The starting design was a nanobody that sat on its target, a bacterial HicB-like antitoxin domain-containing protein, mainly through CDR2. All the structures and outcomes here reflect how a computer model saw the interface, and none was measured at the bench.

Target: MSTFAIIVERAEDGGYGAWSPDLPGCVALGDTPEETLQEMRQAIQGHLDVMRERGEPLPSPRTVIATTVDAA

Starting design: EVQLVESGGRLVRTGGSLRLSCAASGDTISKYNFGWFRQAPGKEREVVAEIFSRRSFTWHADFVKGRFTISRDNAKNTVYLQMNSLKPEDTAVYYCAAPPGGLYPHGDYHWGQGTQVTVSS

Numbering is sequential along each chain, not an antibody scheme. The binder's F52, F57 and W59 covered a patch around target V27, stretching from L29 to W19, P24 and G25. Binder R55 formed a salt bridge with target D31, and binder V47 and E50 rested against target G25. In CDR3, Y104 lay against target G46. Each round was compared with the best design so far, called the reference.

Round 1 tried S56Y, and the ranking was essentially unchanged. The serine had hydrogen-bonded to D13 in a target loop, whereas tyrosine only grazed E12 and D13. That bond apparently counted for little, and S56 stayed.

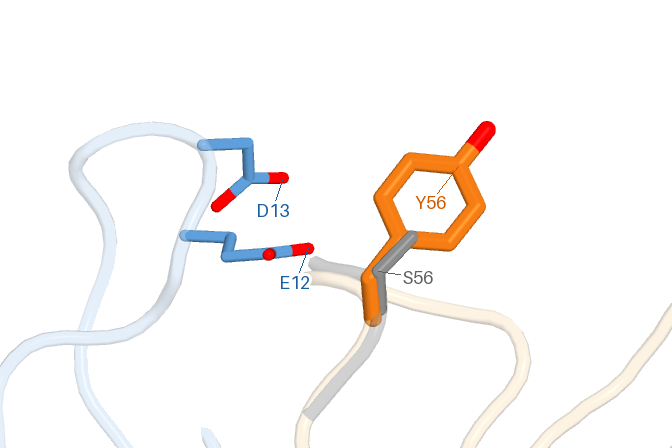
S56Y beside target E12 and D13, with the old side chain gray, the new one orange and target residues blue. Each close-up shows one of several predicted models, with close polar atoms joined by dashes; the description keeps to bonds found in a majority of the models.

In round 2, R55G ranked worse. Besides pairing with target D31, the arginine had leaned on A11 and G15. With glycine, the binder could not be placed reliably. Losing the side chain and loosening the CDR2 backbone could both have contributed.

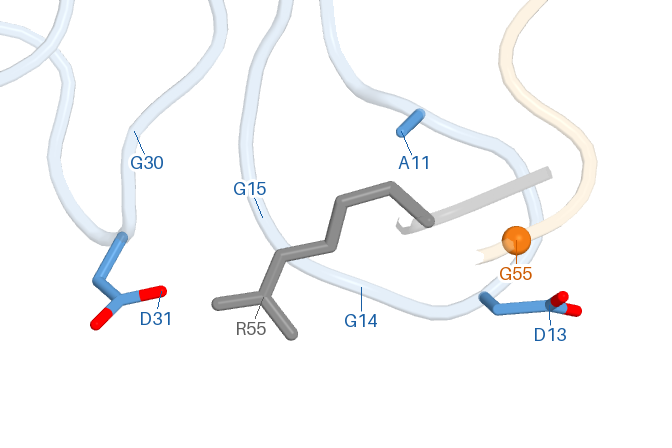
R55G laid onto the earlier pose, near target A11, G15 and D31.

R54I, in round 3, had a negative predicted effect. Binder R54 had only brushed target L29 and D31, yet the isoleucine variant had no dependable pose. Such faint contacts do not explain the loss, although a positive charge may have suited this acidic edge of the target.

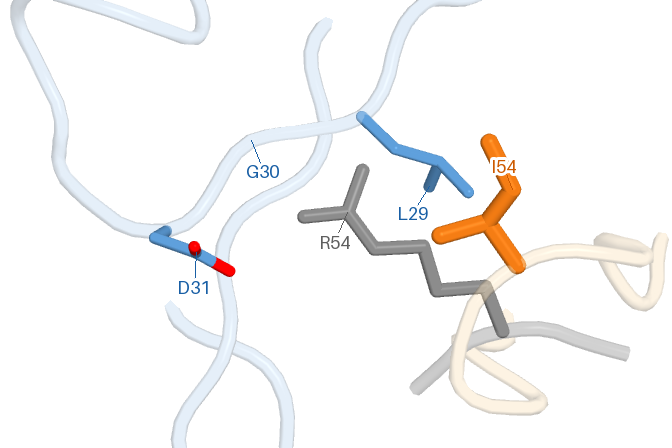
R54I beside target L29, G30 and D31.

Round 4 tested R55H, which was predicted to bind better and became the reference. In place of the salt bridge, histidine hydrogen-bonded to target D13, D31 and the backbone of G30, while sitting against D13 and G15. Binder R54 also gained a salt bridge to E35 on a target helix. The compact ring, able to donate and accept hydrogen bonds, probably fitted between the acidic loops better than a long arginine.

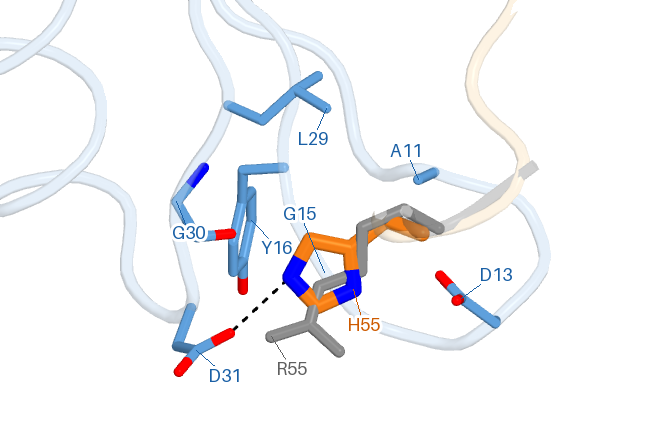
R55H among target D13, G15, G30 and D31.

In round 5, F57L brought a large predicted loss. The phenylalanine had spread across target E9, A11, G17, V27 and L29, and with leucine no convincing pose emerged. A glycine in a strand, like G17, leaves a shallow hollow that a flat ring may cover better than a branched side chain.

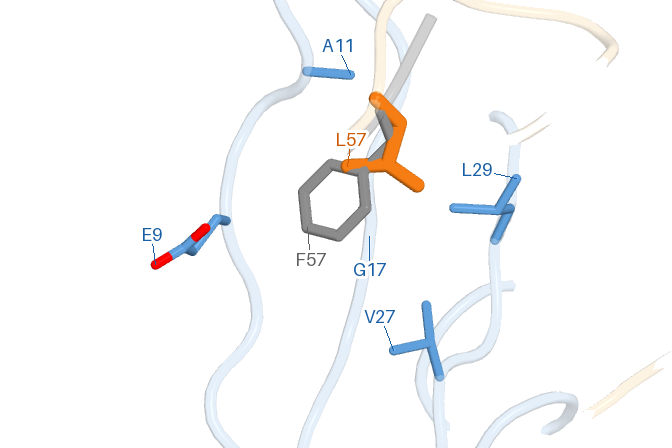
F57L laid onto the earlier pose, over target E9, G17, V27 and L29.

Round 6, E50T+H55N, ranked far worse. Binder E50 had touched target G25 and H55 had linked target D13 and D31, but the variant's placement was too uncertain to read. Asparagine may not reproduce the ring's hydrogen-bond geometry, though the effects of the two replacements cannot be separated.

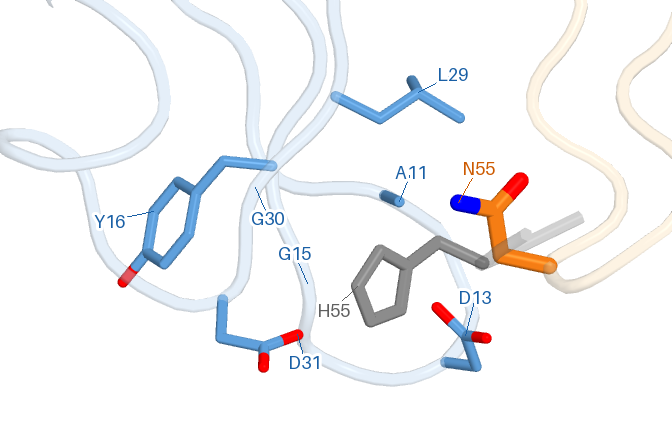
H55N laid onto the earlier pose, near target D13, G30 and D31.

For F57Y+W59F in round 7, the predicted effect was neutral, so the reference stood. Y57 kept most of the phenylalanine's contacts, losing target A11 but adding a hydrogen bond to E9. F59 covered target W19, P24, G25 and V27 as tryptophan had. Keeping both positions aromatic seemed to matter more than the exact rings.

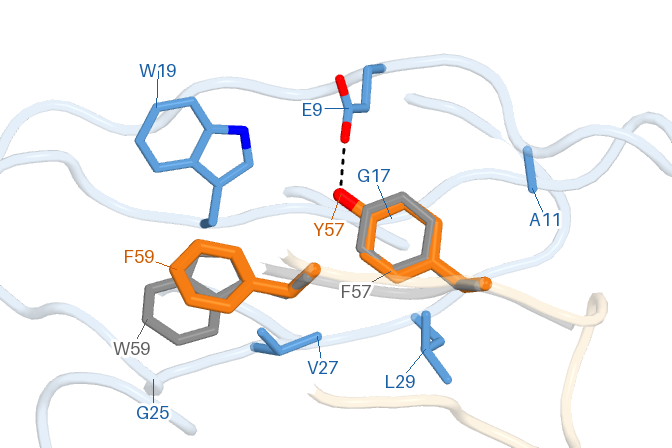
F57Y+W59F against target E9, G17, W19, G25, V27 and L29.

H55G+G107E, in round 8, was predicted to bind far worse. Glycine removed the ring that had bonded to target D13, G30 and D31, while glutamate added bulk where CDR3 had skimmed the target's R54. No trustworthy pose remained. The glycine at 55 is a plausible cause given round 2, but G107E could have contributed.

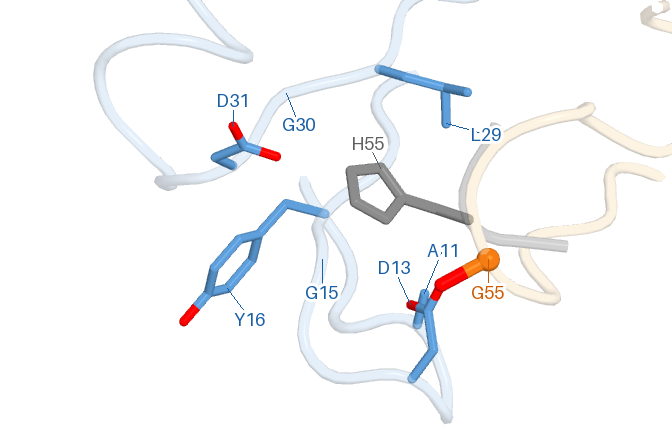
H55G beside target D13, G15, G30 and D31.

Round 9 introduced S56D+F57M, with a strongly negative predicted effect. S56 had lain just within reach of target E12 and D13, and F57 had covered the target's strands; the variant could not be positioned with confidence. Repulsion between aspartate and the acidic loop, or a flexible methionine replacing a flat ring, could each account for this.

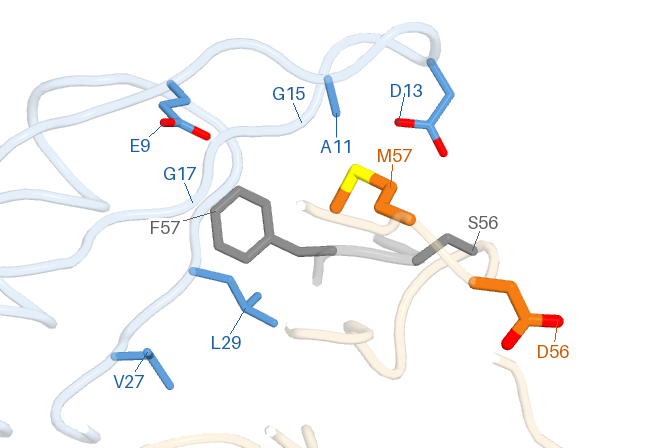
S56D+F57M near target E9, D13, G17, V27 and L29.

H55S gave a predicted loss in round 10. Serine rested against target L29 and made none of the histidine's hydrogen bonds. Binder R54 also lost its salt bridge to target E35, although binder Y104 gained contact with target H47. Serine was probably too short to span the acidic loops.

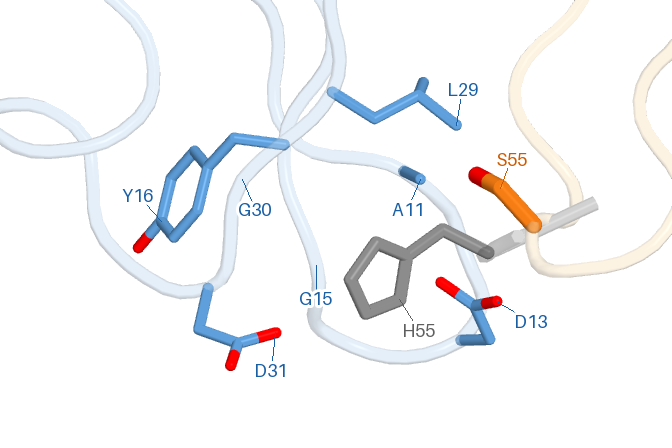
H55S among target D13, L29, G30 and D31.

In round 11, H55K ranked far worse. The histidine's network with target D13, G30 and D31 gave way to an unresolved pose. Lysine might look like a natural partner for aspartates, so the result suggests that shape and hydrogen-bond direction mattered more here than charge.

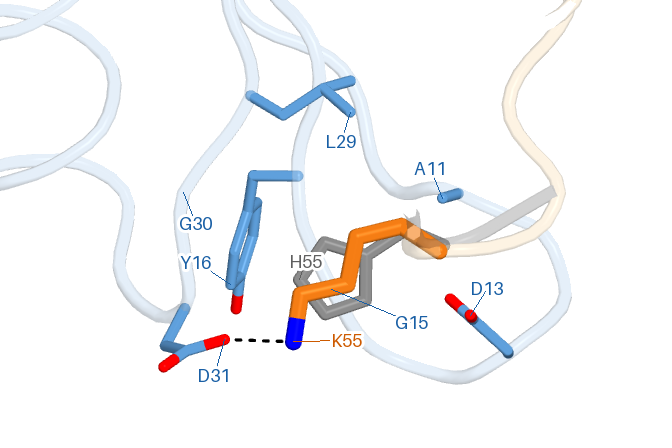
H55K beside target D13, G30 and D31.

Round 12, R54T+G107N, produced a large predicted loss. In the reference, binder R54 lay along target L29 and G30 and formed salt bridges with D31 and E35, while G107 made only glancing contact with the target's R54. The variant had no reliable placement. Threonine lacks the reach and charge for those bridges, though its effect was not isolated.

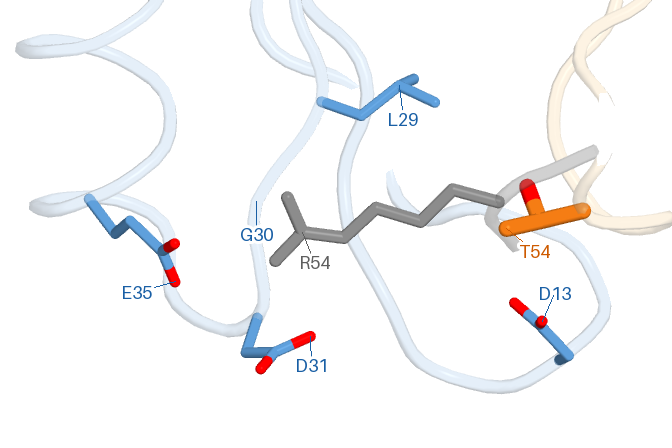
R54T laid onto the earlier pose, near target L29, G30, D31 and E35.

N33D+Y104I, in round 13, ranked far better, and both replacements joined H55 in the reference. Position 33 in CDR1 had no persistent target contact before or after. Y104 had by then only grazed target H47, and I104 held no lasting contact. The new contacts came from neighbouring P105, which settled against target G25 and H47. CDR3 may have rearranged, but the replaced residues' own contacts do not explain the gain, and neither can be credited alone.

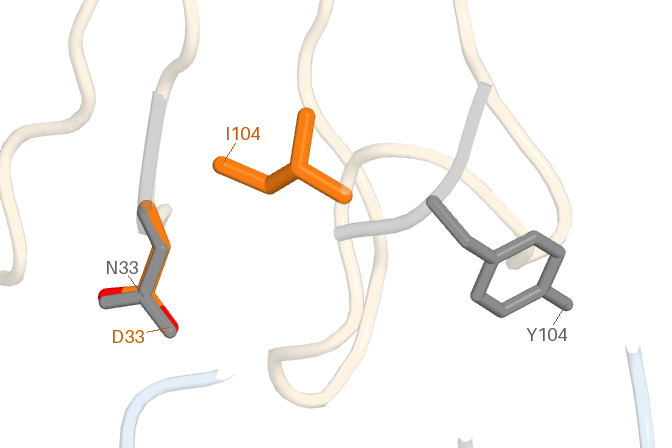
N33D+Y104I with the old binder laid onto the new pose and no target residue close enough to draw.

In round 14, R54G+L103I was predicted to bind far worse. Glycine gave up the arginine's salt bridges to target D31 and E35 and its hydrogen bond to the L29 backbone, and merely brushed D13. Position 103 went from no regular contact to light contact with target G25 and H47. Binder H55 lost its hold on target D13 and G30 and leaned on L29, while binder S56 picked up hydrogen bonds to target E12 and D13. This suggests that the arginine had helped seat CDR2, although L103I may share the blame.

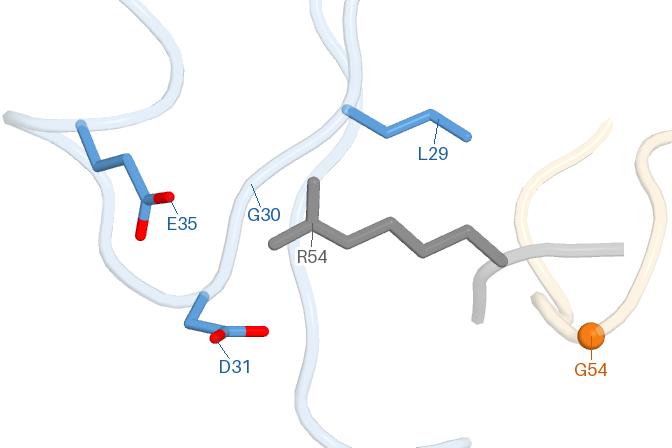
R54G beside target L29, G30, D31 and E35.

Round 15 tried L103E, which ranked about level with the reference and was not kept. Neither leucine nor glutamate engaged the target consistently, which may be why swapping a hydrophobic side chain for a charged one mattered so little.

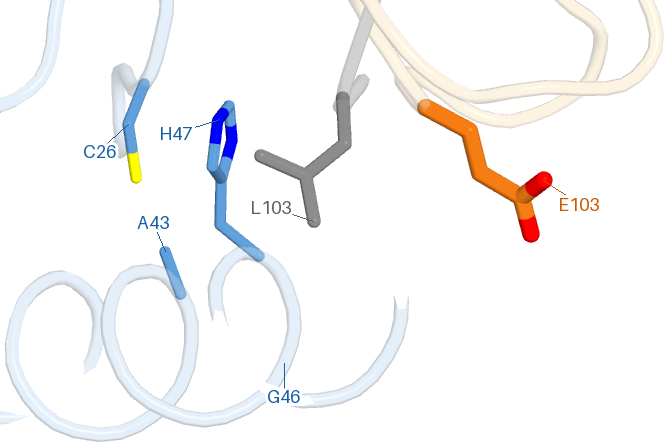
L103E with target C26, A43, G46 and H47.

In round 16, the predicted effect of W59S+G107E was strongly negative. W59 had covered target W19, P24, G25 and V27, G107 had skimmed the target's R54, and the variant found no credible pose. A small polar serine would likely leave that hydrophobic patch bare, but G107E was never tested alone.

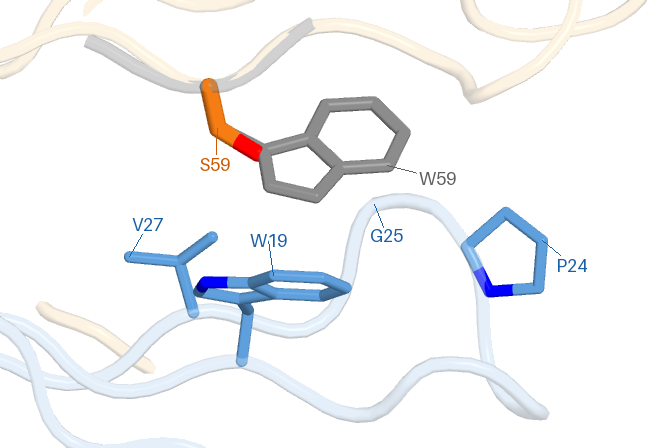
W59S laid onto the earlier pose, over target W19, P24, G25 and V27.

The best design overall came from round 13 and carried N33D+R55H+Y104I. It ranked far better than the start, and its interface was predicted with moderate confidence.

Final design: EVQLVESGGRLVRTGGSLRLSCAASGDTISKYDFGWFRQAPGKEREVVAEIFSRHSFTWHADFVKGRFTISRDNAKNTVYLQMNSLKPEDTAVYYCAAPPGGLIPHGDYHWGQGTQVTVSS

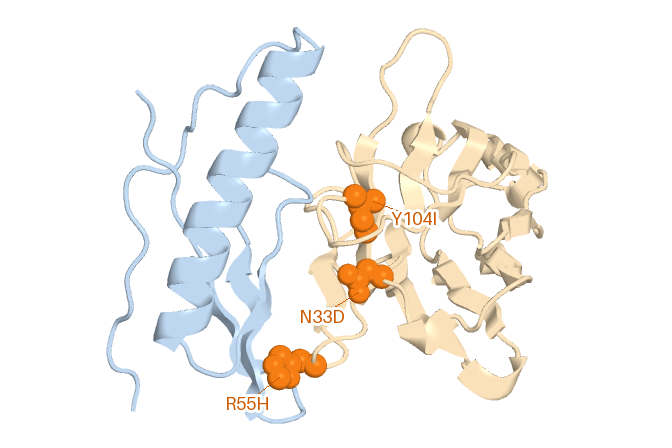
The final complex, with the target pale blue, the binder pale orange and side chains that differ from the start as orange spheres.

For this target, the predictions favored an interface carried by CDR2, with aromatic rings at binder positions 52, 57 and 59 covering the surface from target L29 to W19. Tyrosine at 57 together with phenylalanine at 59 was tolerated. At the acidic edge, they favored arginine at binder 54 to reach target D31 and E35, and histidine at 55 to link target D13, G30 and D31. In the best design, with D33 and I104 in place, CDR3 added support: P105 lay against target G25 and H47, and H106 met target H47, M51 and E56, with a backbone hydrogen bond to the target's R54.

Binder positions 56 and 103 looked more forgiving, accepting tyrosine and glutamate respectively. The predictions argued against giving up the ring at 57 or 59, removing the arginine at 54, or exchanging H55 for something small or merely cationic. Glycine remained the cautious choice at 107, although the warnings at both 59 and 107 rested only on paired replacements.